# Designing a minibinder for a streptococcal cyclophilin-like protein

The target is a cyclophilin-like domain-containing protein from Streptococcus constellatus.

Target sequence: MQLTINGQIITVDWADNPTVTALYNQVKNQPIEIKVRDYASMEKVGKLPETLPSSNEQISTDAGDITLYNGRDLAFYYNPNNYSLTPIGKIQGMSKDEIRRLLTSQKEMTVRFSSTD

Starting binder sequence: MSYEERLAILVAENQRLLRRLQELKRRLAAAGGDDPEIKAEIASVEAELQEVVDRMFRLAREHEAWEESQ

Predicted structure:
């Protein structure tokens, strides 16, 4: 499964849980493309087209964490938080400062999940 | 009070609690990871964080609904 943010390929260490499996199965049938916007100077957030099952854990997030709130609100963190969320993945190959610069570069960004098959 | 002012208040409280949580976790590690009083304080701060973040999400939904109604 491949992630792009504004067309940039992002390497992700995907979480191992039923929620990520469900996401992969949807993406395998059809790519998902959503708009994400800043929330509270901590994260870019957007809504998935369909609600996924939740696999909530108490998470201390930081720059590079990708999470799902209430099965539908997808978040890309660039500053810390602590909350019960579903882990989706962690961005790899970028420093925290690079992730922060990427995720704050525009008010609205396009996120795309696609199959690597 | 405006959406931005309400959000700023919640963000400030969220940041204060996150700093407190980090401090408590450092103190717990320094105490060998098994201090019941520090553990109880951590649980209390985590409960407060749950409440603050719940309010932040609720505020976001209310604002989104207001925008859609304009």
């Amino acid at each position: 499964m491949q992630l792009t943010i504004n067309g940039q390929i992002i390497t992700v260490d995907w979480a191992d849980n039923p929620t990520v499996t469900a996401l992969y199965n949807q993406v395998k049938n059809q790519p998902i493309e959503i708009k994400v916007r800043d929330y509270a100077s901590m994260e870019k957030v957007g809504k998935l087209p369909e609600t996924l099952p939740s696999s909530n854990e108490q998470i201390s997030t930081d720059a590079g964490d990708i999470t799902l709130y209430n099965g539908r609100d997808l978040a890309f963190y660039y500053n810390p938080n602590n909350y019960s969320l579903t882990p989706i993945g962690k961005i790899q190959g970028m420093s925290k400062d690079e992730i922060r610069r990427l995720l704050t570069s525009q008010k609205e960004m396009t996120v795309r999940f696609s199959s690597t098959d | 009070m405006s959406y931005e002012e309400r959000l700023a208040i919640l963000v400030a409280e969220n940041q204060r609690l996150l700093r407190r949580l980090q401090e408590l976790k450092r103190r717990l590690a320094a105490a060998g990871g098994d201090d019941p009083e520090i553990k109880a304080e951590i649980a209390s701060v985590e409960a407060e964080l749950q409440e603050v973040v719940d309010r932040m999400f609720r505020l976001a939904r209310e604002h989104e609904a207001w925008e859609e109604s304009q």

All structures and binding effects here are predictions from computer models, not measurements.

## Contacts along both helices

Problem: Leu7, in the binder's first helix, rests against the target's Tyr39 and Ala40. What does L7A do?

Solution: It is predicted to diminish binding. No reliable bound structure emerges, but alanine is probably too short to cover this patch. Leu7 stays.

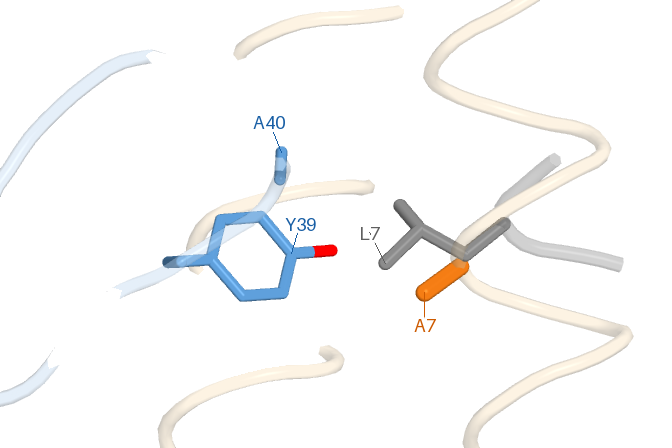
L7A beside the target's Tyr39 and Ala40, with the old side chain gray, the new one orange and target residues blue. Dashes in these pictures mark polar contacts in a single prediction; the text goes by what most predictions agree on, which may be fewer bonds.

Problem: In the second helix, Phe57 lies against the target's Tyr39, Tyr69 and Tyr83. How does F57L fare?

Solution: Predicted binding is essentially unchanged. Leucine loses Tyr39 but still meets the other tyrosines, suggesting that a ring is not essential. The swap is not kept.

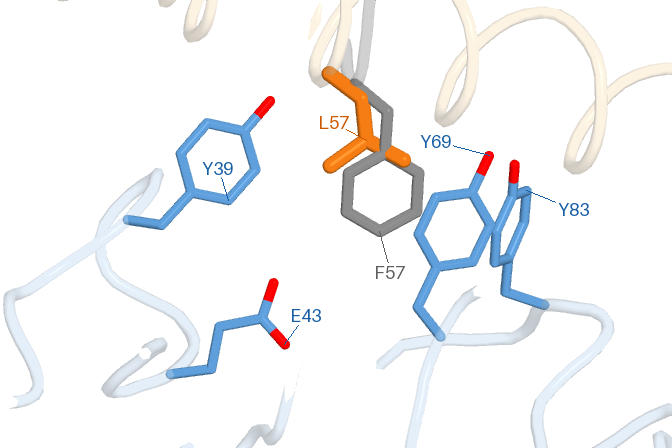
F57L with the target's Tyr39, Glu43, Tyr69 and Tyr83.

Problem: Glu64, late in the second helix, only grazes the target's Lys47. What follows from E64T?

Solution: Predicted affinity is lower, and the binder's placement becomes uncertain. So faint a contact hardly explains this, though threonine's branched side chain may suit the helix poorly. Glu64 remains.

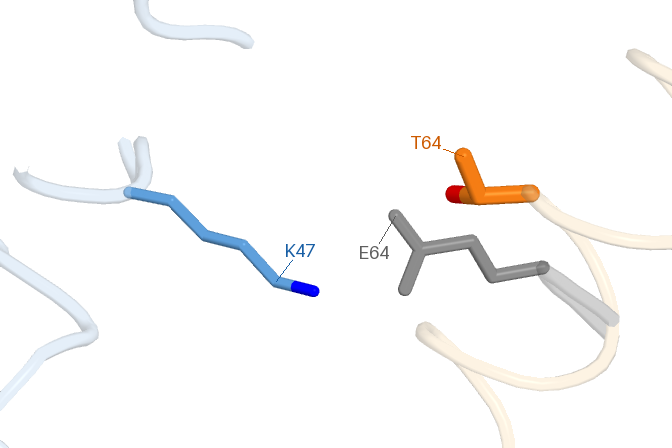
E64T near the target's Lys47.

Problem: The binder's Gln50, in the second helix, leans on Tyr83 in a target strand. What happens with Q50N?

Solution: The swap is predicted to boost binding. Asn50 keeps the Tyr83 contact and hydrogen-bonds to the target's Gln58 and the backbone of Ser84, so the shorter amide seems better placed. Elsewhere, the binder's Glu46 meets Gln58, while its Val11 leaves the target's Ala40. This becomes the best design so far.

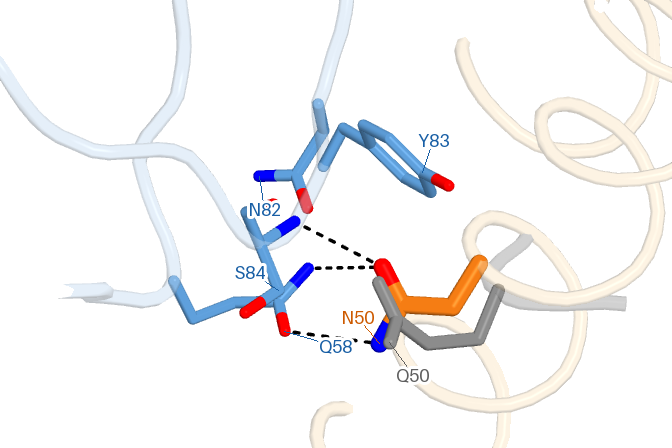
Q50N with the target's Gln58, Asn82, Tyr83 and Ser84.

## Around the target's Asn81 to Ser84 strand

Problem: Leu18, in the first helix, sits against the target's Asn81 and Asn82. How does L18R compare with the best design so far?

Solution: Predicted binding is sharply reduced, with no dependable model of the complex. A long, charged side chain may be hard to accommodate where leucine lay against the strand. The swap is dropped.

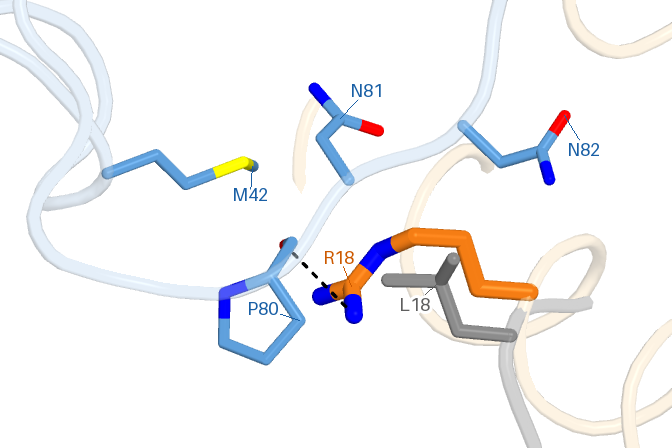
L18R with the target's Met42, Pro80, Asn81 and Asn82.

Problem: What if L18A puts a small side chain at that same contact with Asn81 and Asn82?

Solution: Predicted affinity is much lower, and again the binding arrangement is unresolved. Alanine presumably leaves a gap, so being nonpolar is not enough. Leu18 is retained.

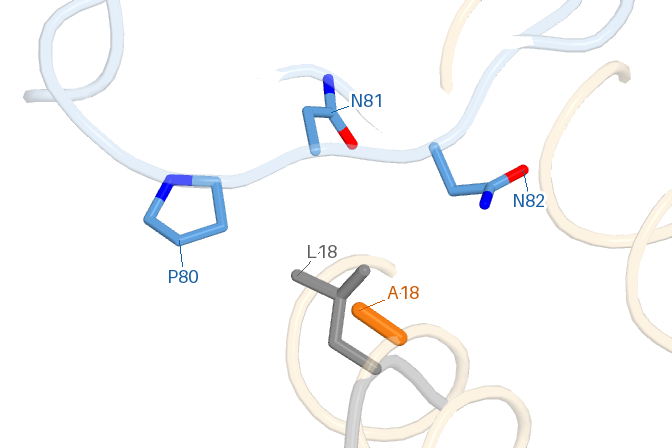
L18A with the target's Pro80, Asn81 and Asn82.

Problem: The binder's Asn50 touches the target's Tyr83 and hydrogen-bonds to Gln58 and Ser84. What is the effect of N50F?

Solution: This design is predicted to diminish binding, and its position on the target is unclear. Phenylalanine's ring cannot make those hydrogen bonds and may crowd the site. Asn50 stays.

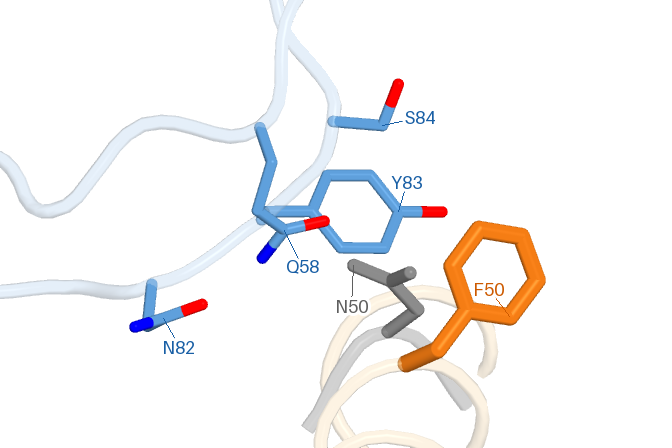
N50F with the target's Gln58, Asn82, Tyr83 and Ser84.

Problem: Asn14, in the first helix, hydrogen-bonds to the target's Asn81. How does N14S turn out?

Solution: Predicted binding is reduced. There is no trustworthy structure to inspect, but serine, although polar, may be too short to reach Asn81. The binder keeps Asn14.

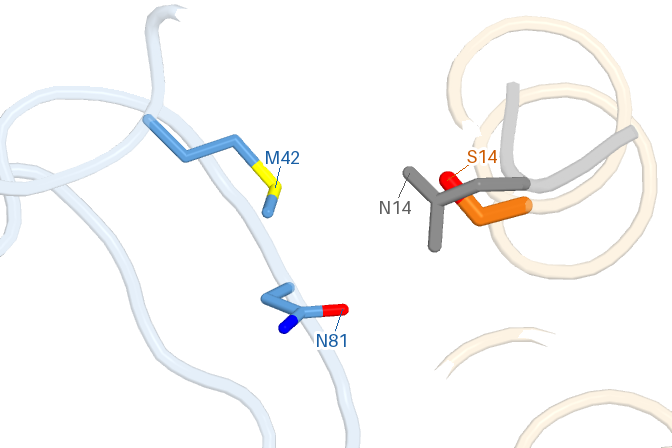
N14S with the target's Met42 and Asn81.

Problem: What does L18M do where the binder's leucine meets the target's Asn81 and Asn82?

Solution: Predicted affinity is about the same. Methionine preserves both contacts and reaches Pro80 in a target loop, while the binder's Glu46 loses touch with Gln58. A flexible, nonpolar chain of roughly leucine's size can apparently fill the same space. The best design so far keeps leucine.

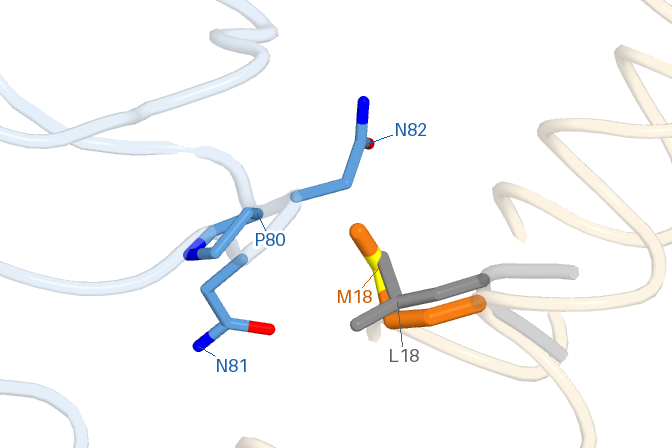
L18M with the target's Pro80, Asn81 and Asn82.

Problem: Asp54, in the second helix, both rests on the target's Tyr83 and hydrogen-bonds to it. What comes of D54E?

Solution: Predicted affinity is lower. Glutamate merely brushes the target's Tyr69 and Tyr83, and the hydrogen bond disappears. The charge is the same, so the extra length probably puts the carboxylate out of position. Asp54 remains.

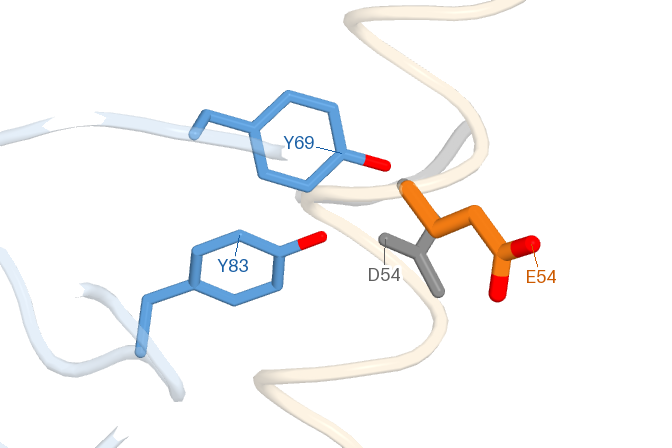
D54E with the target's Tyr69 and Tyr83.

Problem: The binder's neighboring Val53 also lies against the target's Tyr83. What does V53T bring?

Solution: Predicted binding is greatly improved. Thr53 keeps the Tyr83 contact and hydrogen-bonds to the target's Asn81. Threonine is shaped much like valine, so it likely adds a polar partner without spoiling the fit. Farther along, the binder's Glu64 forms a salt bridge with the target's Arg37. This is now the best design so far, carrying Q50N/V53T.

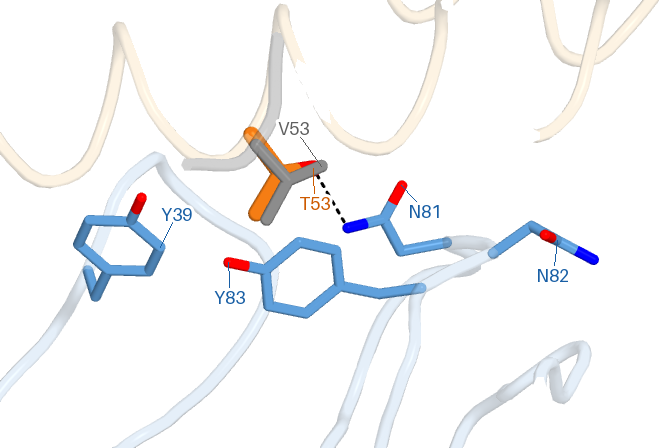
V53T with the target's Tyr39, Asn81, Asn82 and Tyr83.

## Polar sites on the second helix

Problem: The binder's Glu64 now pairs with the target's Arg37. What happens when E64R reverses its charge?

Solution: Predicted binding is about level. Arg64 sits near the like-charged Arg37, and the binder's Met56 gains contact with the target's Met42. These contacts do not readily explain the tolerance, but the salt bridge seems dispensable. Arginine and glutamate both suit helices better than threonine, which could account for the earlier loss. Glu64 is kept.

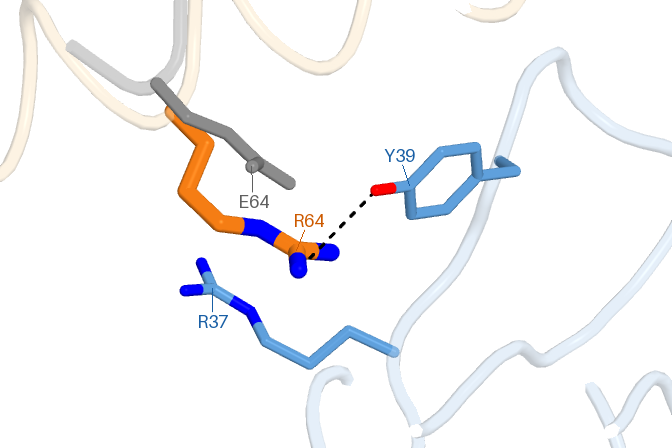
E64R with the target's Arg37 and Tyr39.

Problem: How does N50K affect the site where the binder's asparagine meets the target's Gln58, Tyr83 and Ser84?

Solution: It is predicted to diminish binding severely, and no convincing complex is obtained. Lysine is long, charged and unable to accept hydrogen bonds. Together with glutamine and phenylalanine, it suggests that this site prefers a short, neutral, polar group. Asn50 stays.

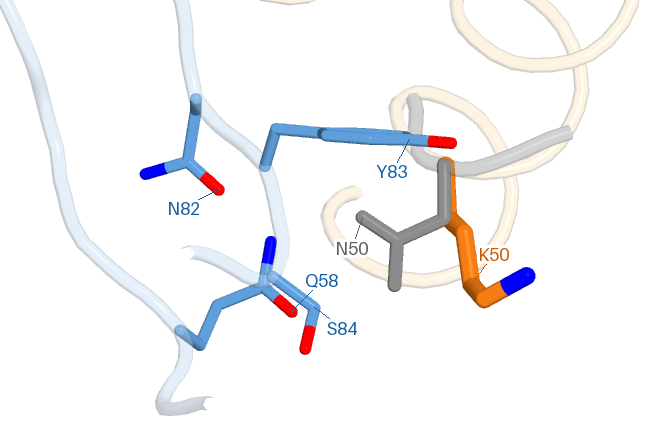
N50K with the target's Gln58, Asn82, Tyr83 and Ser84.

Problem: The binder's Glu62 has no consistent contact with the target. What does E62A do?

Solution: Predicted affinity hardly moves. Ala62 also lacks a regular partner, which probably explains the result, although the binder's Arg61 gains a salt bridge with the target's Asp73. The swap is not carried forward.

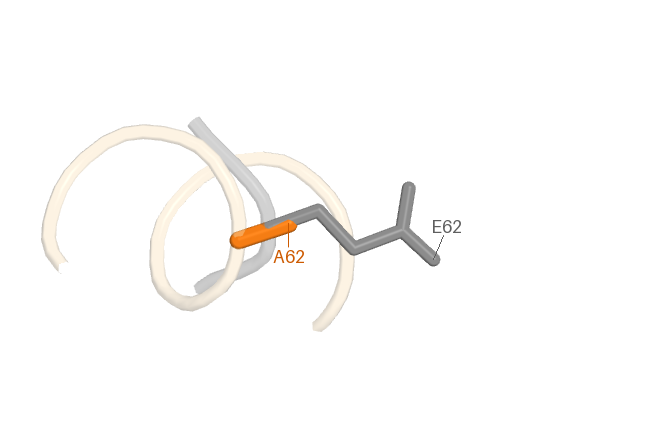
E62A, with no target residue near enough to be drawn.

## The target's asparagine pair and tyrosine patch

Problem: The binder's Leu18 still covers the target's Asn81 and Asn82. What is the result of L18V?

Solution: Predicted binding is heavily reduced. Valine touches Asn81 but misses Asn82. The binder's Thr53 loses its hydrogen bond to Asn81 and Glu64 its salt bridge to Arg37, though Met56 picks up the target's Tyr39. The shorter side chain may shift how the whole binder sits. Leucine is retained.

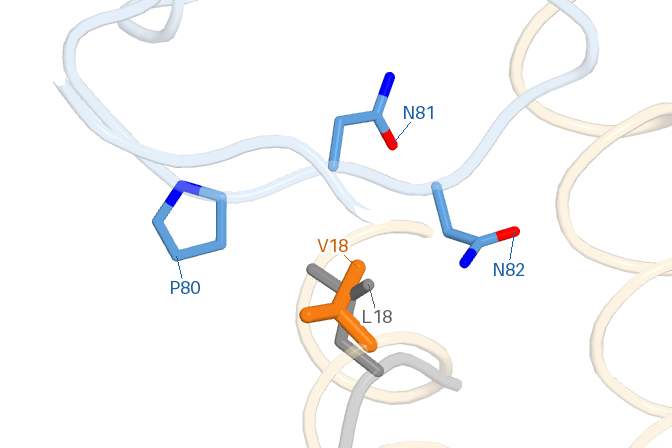
L18V with the target's Pro80, Asn81 and Asn82.

Problem: In the best design so far, Phe57 rests on the target's Tyr39 and shares a backbone hydrogen bond with it. How does F57H fare?

Solution: Predicted affinity is higher. His57 contacts the target's Tyr39, Tyr69 and Tyr83 and hydrogen-bonds to Glu43, though the backbone bond is gone. Histidine likely gains by combining packing with a polar group that phenylalanine and leucine lack. The binder's Met56 and Arg61 also meet the target's Met42 and Tyr39, respectively, and its Glu67 forms a salt bridge with Lys107. The best design so far now includes this swap.

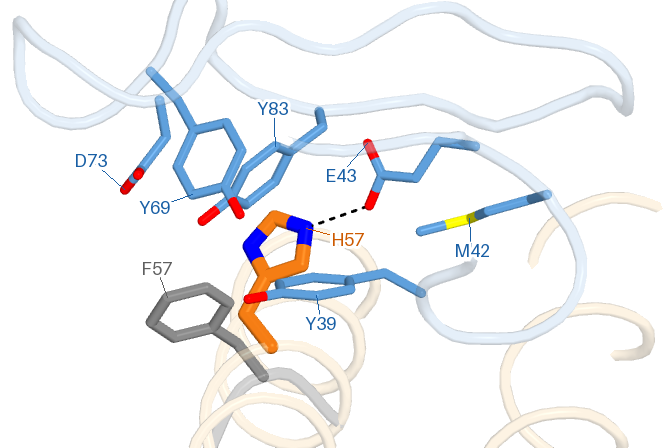
F57H with the target's Tyr39, Met42, Glu43, Tyr69, Asp73 and Tyr83.

Problem: What happens when L18F places a ring where the binder's leucine contacts the target's Asn81 and Asn82?

Solution: Predicted affinity is far lower. Phe18 touches Pro80, Asn81 and Asn82, just as methionine did, so its own contacts do not explain the drop. However, the binder's Leu49 loses Asn82 and Glu67 loses Lys107, hinting that the rigid ring displaces the second helix. Leu18 stays.

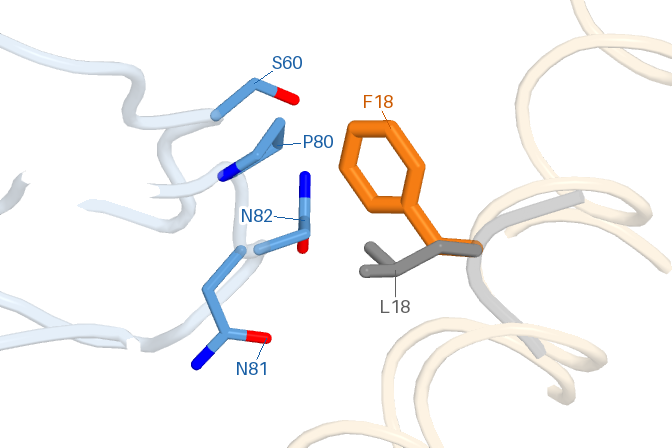
L18F with the target's Ser60, Pro80, Asn81 and Asn82.

## What this target wants from a binder

The best design overall carries Q50N/V53T/F57H. Its interface is modelled with confidence, and its predicted affinity is far higher than the starting binder's.

Final binder sequence: MSYEERLAILVAENQRLLRRLQELKRRLAAAGGDDPEIKAEIASVEAELNEVTDRMHRLAREHEAWEESQ

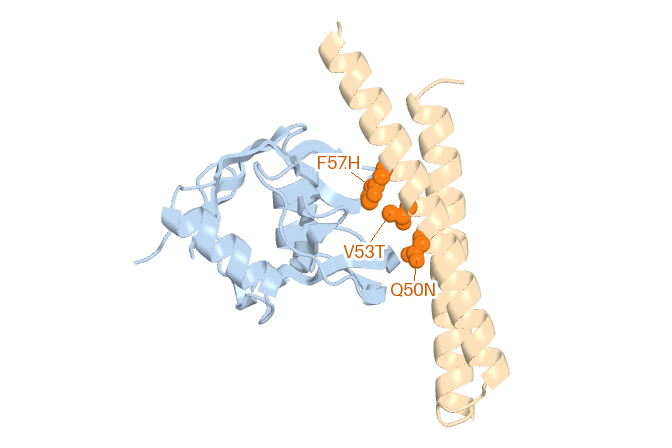
The final complex, with the target pale blue, the binder pale orange and side chains that differ from the start as orange spheres.

The predictions favor compact polar residues on the second helix that pack on the target's Tyr83 while also making hydrogen bonds. The binder's Asn50 bonds to Gln58 and the Ser84 backbone, Thr53 to Asn81, Asp54 to Tyr83 itself, and His57 to Glu43. Longer or bulkier side chains at binder positions 50 and 54 are disfavored.

On the first helix, they favor leucine over alanine at position 7, beside the target's Ala40, and asparagine over serine at position 14, facing Asn81. Position 18 needs a medium-sized, nonpolar side chain, leucine or methionine, against Asn81 and Asn82. Smaller, aromatic or positively charged replacements there carry large predicted losses.

The far end of the second helix looks more forgiving. Position 62 tolerates alanine and position 64 either charge, though threonine at 64 is best avoided.